# Side chains at the interface of a minibinder and a UPF0102 protein

The target is the UPF0102 protein BIU97_01845 from Curtobacterium.

Target sequence: MEQRTHPHSTGVLRNAPLGRFGEDRATSWLQEHGFRVVDRNWRCARGEIDIVAWDSCTLAFIEVKTRSGTATGHPFESITASKMRRMRGLVPAWFDAHPEVSARSVRIDAVAVHVDGPRTVVEHLAGVL

Starting minibinder sequence: MINRTKHRILRESLEILAPYAKSTEDKDGINEALYYVVAYLFGTVSFDEAVYEVRHHLKTVVGDDVIERVVRLLRQ

The two are predicted to dock like this:
């Protein structure tokens, strides 16, 4: 007997909550794996960095890609040369805005969050960009 | 060596290059060059690699005199 079903809108509203959920899950995963998160959803005129976090002495700039069970392809397959260039351009802007930060190295990472109903799988790719 | 010096070099590089950020292609080249400025200052790439990449990405965006101003900052 089904009586609590709701029609669900698709598109923008679903993707916006999914993206926030995926980013929150990526943050938790990073913290569980020894990262120290120092910034989230940092914005400037040129764009946004999803997560900035320390991996030991390396400052990692992290792109989060989230897919639902209805999407096809691996989340990392959507990372293009133009996205990589955009991410690289945001790193100097972030350092300019944070003049007290010093790092021994910098890295650009990706985190894929795959959501399939109640299941969430997180993959992390260090140094992909 | 000290964080204020690295930050000063980054800020000065941004200031030198900002007037040239006109087209999307110019902005892309400038952003790539600045990435390699950061990568050098914070230990990811060697001086020689950073200079090569800065010159490579800026050669179609600015004149040689502007490129050499940025390179001089990295020699400090």

All structures and binding outcomes described here are computed predictions, and none has been measured.

## The binder's first helix and target D96 and P99

The first trial replaces R with H at position 11 of the binder, where the arginine lies against target D96 and forms a salt bridge with it. Predicted affinity falls sharply, so the starting design remains the parent, meaning the best design so far, on which each trial builds. The variant has no reliable placement on the target. Histidine is shorter than arginine and mostly uncharged, so it probably cannot maintain the salt bridge.

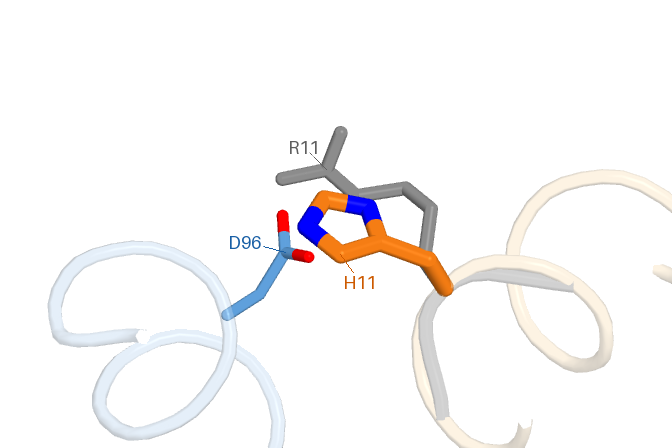
R to H at position 11 beside target D96, overlaid on the parent's pose, with the old side chain gray, the new one orange and target residues blue. The close-ups each come from a single predicted structure, whose polar contacts are dashed; the text counts only contacts that most of the models share.

One turn away, binder H7 rests on P99 in a target loop. With H to M at position 7, the design ranks far worse. No dependable bound structure emerges, but a plausible reading is that this site suits a compact polar ring better than a long, flexible chain.

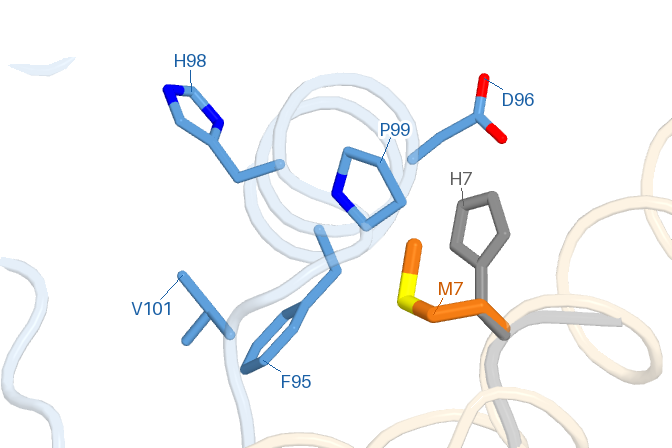
H to M at position 7, overlaid on the parent's pose, with target F95, D96 and P99.

## Around the second helix and the target's strands

Binder F42 touches target F95, S102 and A103, and its backbone hydrogen-bonds to the backbone of target S105. The replacement F to K at position 42 brings a large fall in predicted affinity. The binding geometry becomes uncertain. Lysine has the same backbone groups to offer, so the likely cost lies in exchanging a nonpolar ring for a charged chain.

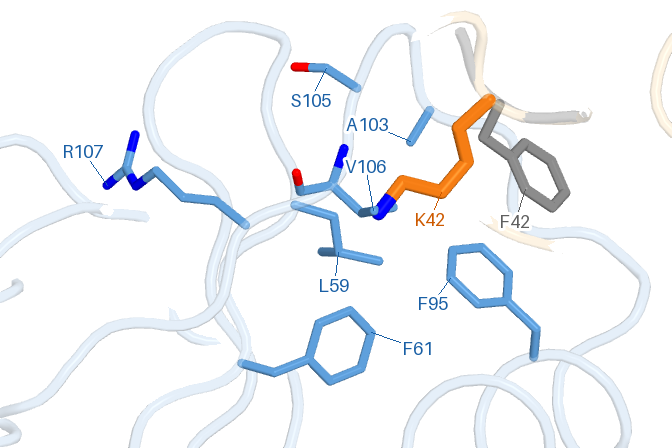
F to K at position 42, superimposed on the parent's pose, with target F95, A103, S105 and V106.

Next comes Y to E at position 35, where the tyrosine spans R88 and V91 on a target helix and I108 on a target strand. This variant ranks far below the parent and cannot be placed with confidence. Glutamate might in principle pair with R88, but it presumably cannot replace the ring's broad cover of nonpolar surface.

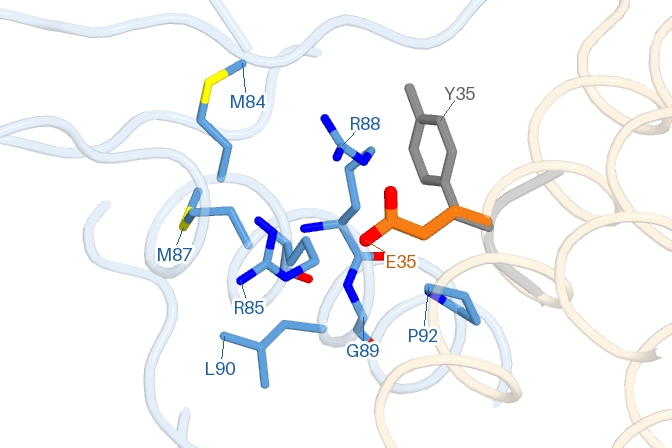
Y to E at position 35, set on the parent's pose, with target R85, R88 and P92.

F to Y at position 42 adds only a hydroxyl to the ring that meets target F95, S102 and A103. Predicted affinity falls steeply, and the complex is poorly defined. The ring's tip may have no room for another atom, or no partner for a polar group that has to shed its water.

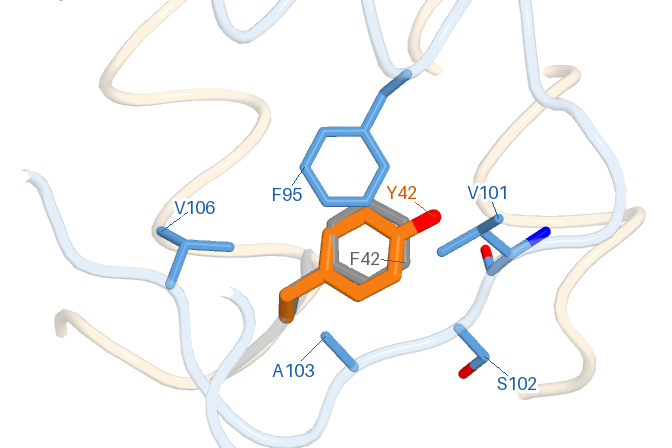
F to Y at position 42, overlaid on the parent's pose, among target F95, V101, S102 and A103.

In the loop after the second helix, binder T44 hydrogen-bonds to the backbone of target V106. The trial of T to W at position 44 ranks far worse. There are no trustworthy new contacts to inspect, though tryptophan may simply be too large to sit beside the target strand.

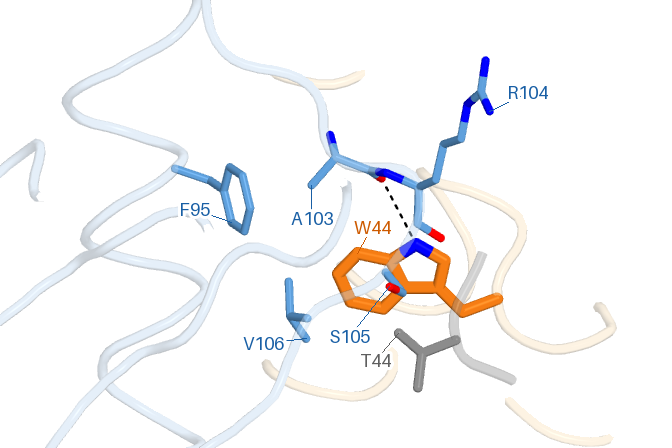
T to W at position 44, with target R104, S105 and V106.

## Along the first helix

H to R at position 7 exchanges the ring lying on target P99 for a long, positively charged side chain. The result is a large fall in predicted affinity, with no settled binding mode. Since both nonpolar methionine and charged arginine fare badly, histidine's particular shape and hydrogen-bonding geometry probably matter more than overall polarity.

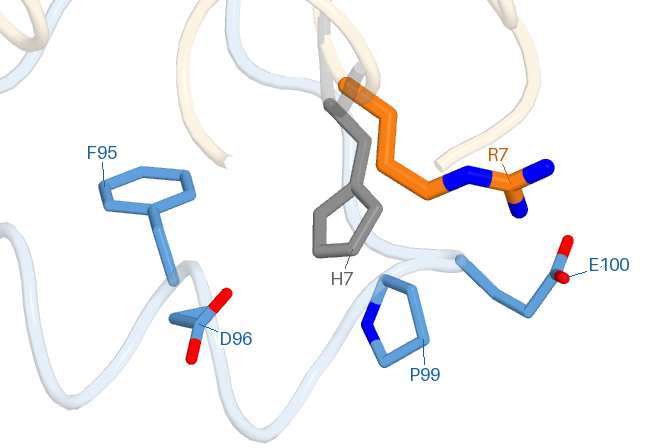
H to R at position 7, superimposed on the parent's pose, with target D96, P99 and E100.

Binder L14 leans on target D96. With L to M at position 14, predicted affinity rises greatly, and this variant becomes the parent. M14 touches the same target residue, while binder L10 loses its contact with D96, so the contacts do not explain the gain. One possibility is that unbranched methionine adapts to the surface more easily than leucine.

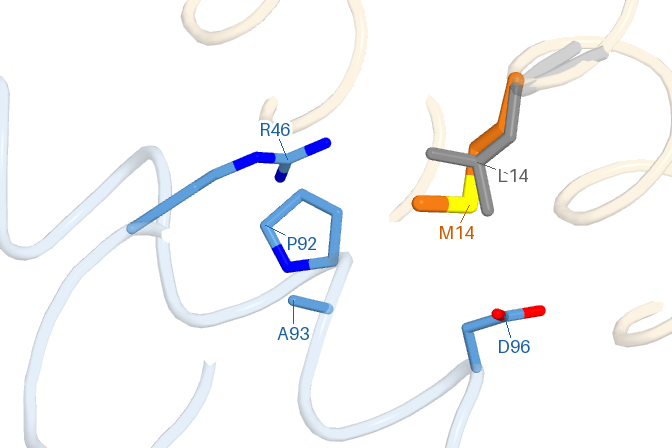
L to M at position 14, with target R46, P92, A93 and D96.

## The surface around target V106, P92 and F95

A to L at position 39 enlarges a second-helix residue that has no consistent contact with the target. The design ranks better and is carried forward, now holding both M14 and L39. The leucine reaches target V106, and elsewhere binder L10 picks up contact with target D96, as does binder Y35 with target I108. The longer nonpolar side chain probably fills a space that alanine leaves open.

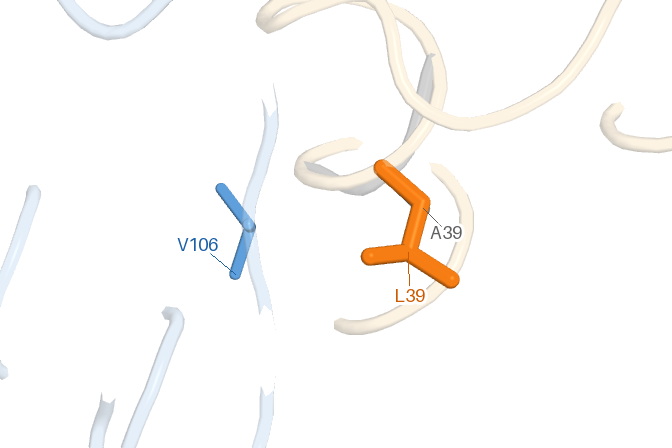
A to L at position 39, with target V106.

Binder L34 sits against target P92, and L to G at position 34 removes its side chain altogether. Predicted affinity is essentially unchanged, and the parent stays. Glycine only grazes P92, binder L10 and M14 lose contact with target D96, and binder T44 loses its hydrogen bond to target V106. Why these losses cost so little is unclear, but the result suggests that L34 is not a major anchor.

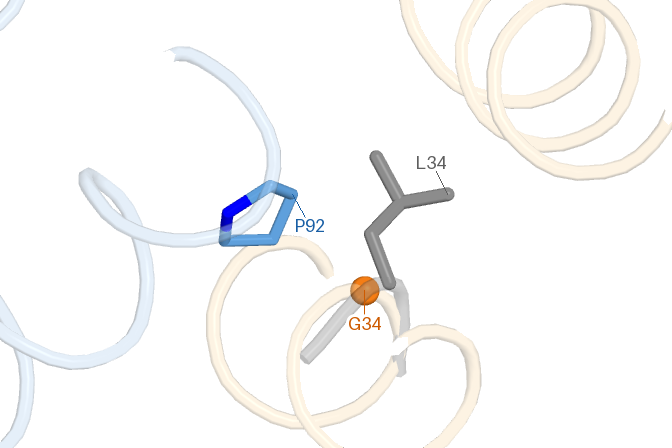
L to G at position 34, with target P92.

The next trial makes T to M at position 44, removing the threonine that hydrogen-bonds to the backbone of target V106. It ranks far worse than the parent. Methionine lies against target S105 and V106 without that bond, and binder N3 and H7 rearrange their contacts, with H7 letting go of target F95. The same V106 bond disappears at no evident cost in the preceding trial, so its loss is unlikely to be the whole explanation. Excess bulk would account for both methionine and tryptophan.

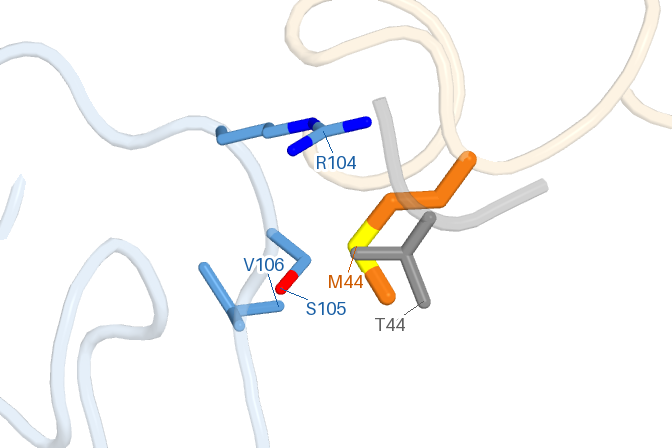
T to M at position 44, alongside target R104, S105 and V106.

In the current parent, binder L10 contacts target F95 and D96. On changing L to F at position 10, predicted affinity falls a long way. The variant yields no reliable complex. Both side chains are hydrophobic, so the likely problem is a rigid ring too large for the space against the target helix.

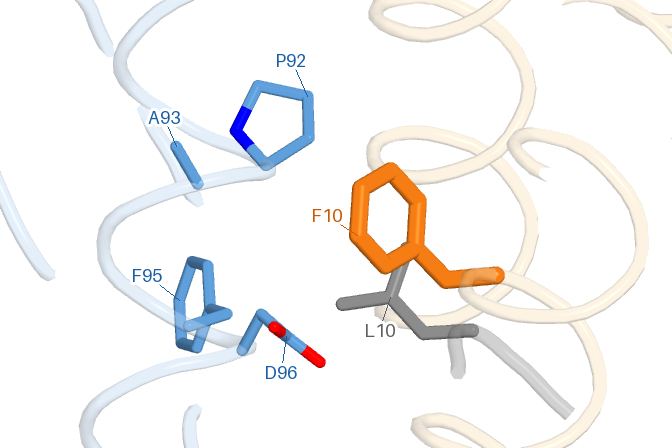
L to F at position 10, with target P92, A93, F95 and D96.

## The target helix from R85 to D96

Binder N31 lies against target G89. The replacement N to G at position 31 ranks better, and G31 joins M14 and L39 in the parent. Glycine makes only glancing contact with target R88, G89 and P92, and the hydrogen bond from binder T44 to target V106 is lost. No added interaction accounts for the gain. Removing asparagine may relieve crowding or avoid burying a polar amide, enough to outweigh glycine's usual cost in a helix.

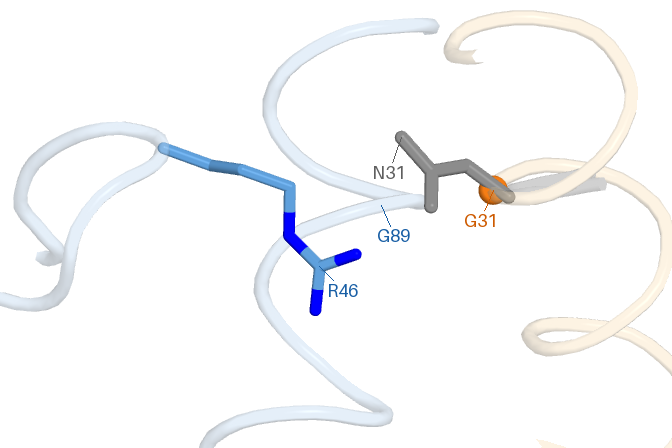
N to G at position 31, with target R46 and G89.

Its neighbor, binder E32, touches target R85 and R88 and forms a salt bridge with R88. E to Q at position 32 keeps the shape and removes the charge. The ranking hardly moves, and the parent retains E32. Glutamine still lies against both arginines and hydrogen-bonds to the backbone of R85, while binder N3 and T44 gain hydrogen bonds to the backbones of target E100 and V106, respectively. These may offset the missing salt bridge.

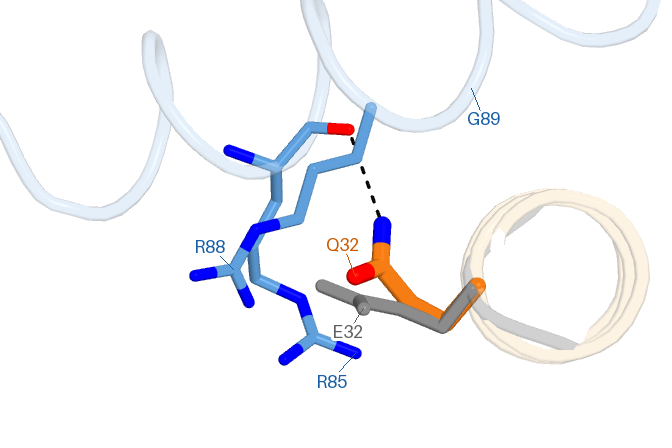
E to Q at position 32, with target R85, R88 and G89.

Binder R11 now engages target D96 through packing, a salt bridge and a hydrogen bond to its backbone. With R to Y at position 11, predicted affinity falls. Tyrosine scarcely reaches D96, and binder L10 loses contact with that residue too. Other contacts appear, including binder M14 against target P92, but they apparently do not make up for the lost charge pair.

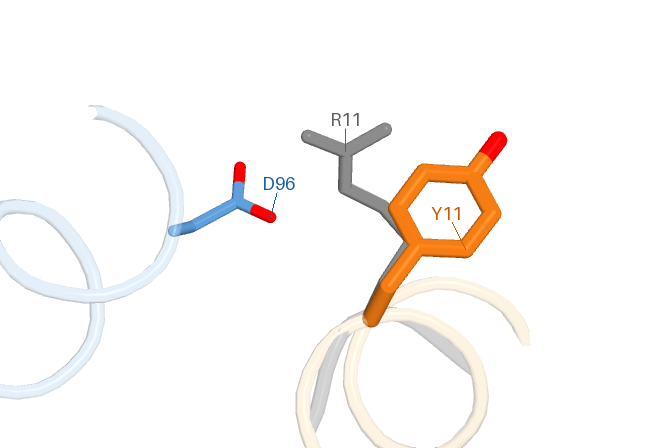
R to Y at position 11, with target D96.

R to K at position 11 puts a different positive group in place of the arginine paired with target D96. This design ranks about level with the parent, which keeps R11. Lysine preserves the salt bridge, though not arginine's packing or its hydrogen bond to the backbone. Taken with histidine and tyrosine, this points to a positive charge within reach of D96 as the main requirement.

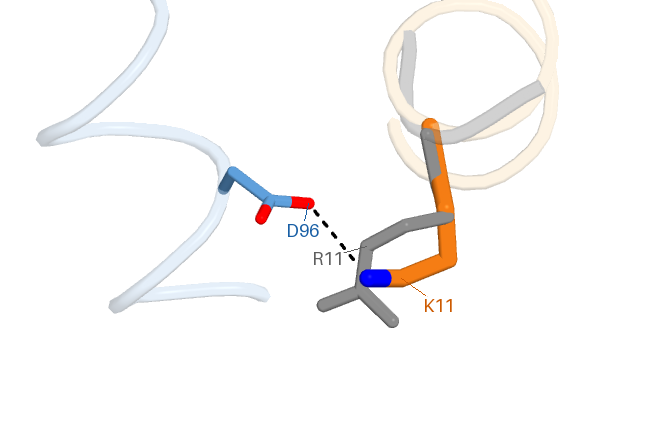
R to K at position 11, beside target D96.

## The target-facing side of the second helix

In this parent, binder F42 rests on target F95 and shares a backbone hydrogen bond with target S105. F to D at position 42 makes predicted affinity fall drastically. The variant's position on the target is unresolved. Short, charged aspartate is probably a poor partner for F95, and together with lysine and tyrosine it suggests a site that tolerates little polarity.

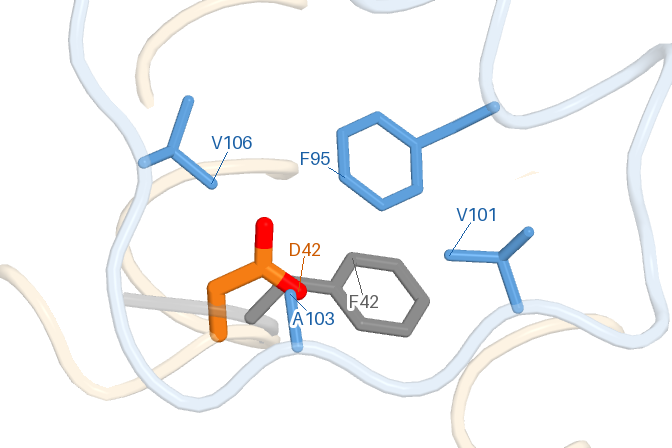
F to D at position 42, overlaid on the parent's pose, with target F95, V101, A103 and V106.

E to K at position 32 reverses the charge of the residue that touches target R85 and pairs with target R88. The variant ranks far worse. Lysine still contacts R88, but its positive charge now sits close to both arginines. Because neutral glutamine is tolerated, repulsion is a likelier cause than the loss of the salt bridge alone.

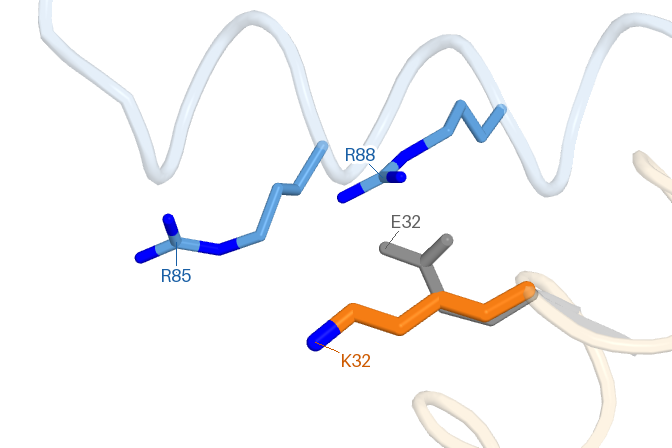
E to K at position 32, with target R85 and R88.

Binder L39 contacts target V106, and L to F at position 39 puts an aromatic ring there. Predicted affinity falls heavily. Phenylalanine still touches V106 and binder T44 regains its hydrogen bond, but binder Y35 loses target V91 and binder L10 loses target D96. The ring may overfill a space that alanine underfills, shifting the binder away from other contacts.

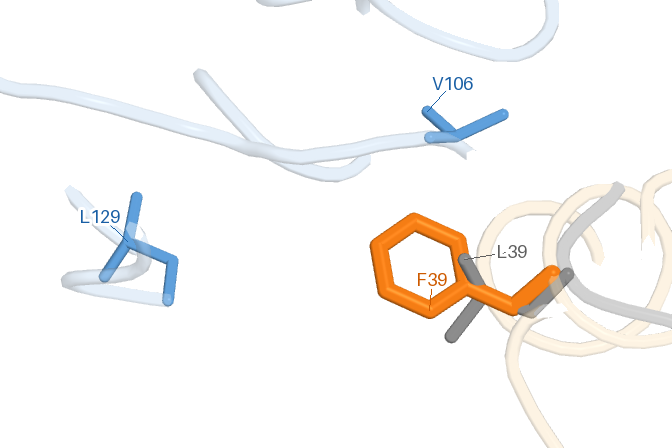
L to F at position 39, with target V106 and L129.

## The whole interface

The best design overall combines L to M at position 14, N to G at position 31 and A to L at position 39. It ranks far better than the starting design, and its interface is predicted with confidence.

Final sequence: MINRTKHRILRESMEILAPYAKSTEDKDGIGEALYYVVLYLFGTVSFDEAVYEVRHHLKTVVGDDVIERVVRLLRQ

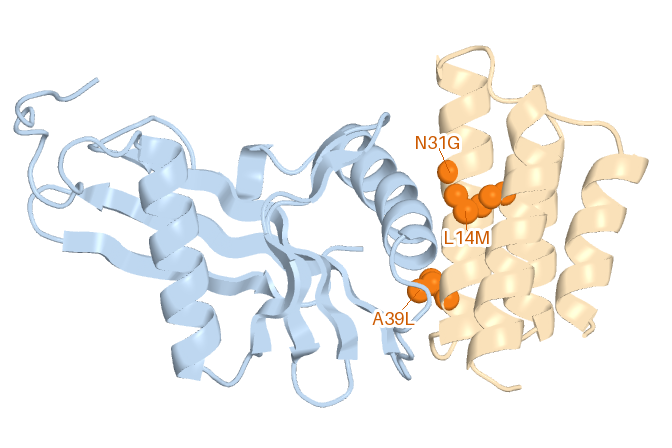
The final complex, with the target pale blue, the binder pale orange and the side chains that differ from the start as orange spheres.

On the binder's first helix, the predictions favor histidine at position 7, which in the final model lies against target F95 and P99 and hydrogen-bonds to the backbone of target F95, P99 and V101. Around target D96, they favor leucine over phenylalanine at position 10, arginine or lysine at position 11, and methionine over leucine at position 14.

On the second helix, they favor nonpolar surface of matched size: tyrosine at position 35 across target R88, V91, I108 and L129, leucine at position 39 against target V106, and phenylalanine at position 42 against target F95. Glycine is preferred to asparagine at position 31, opposite target G89. Position 32 accepts glutamate or glutamine, and position 34 tolerates the loss of its side chain. Binder N3, V38 and D28 also contact the target, the last through a salt bridge with target R85, but no trial tests their importance.

The predictions argue against a positive charge at position 32, a loss of positive charge at position 11, and long flexible chains at position 7. They also disfavor glutamate at position 35, polar or charged groups at position 42, and side chains bulkier than leucine at positions 10 and 39 or than threonine at position 44.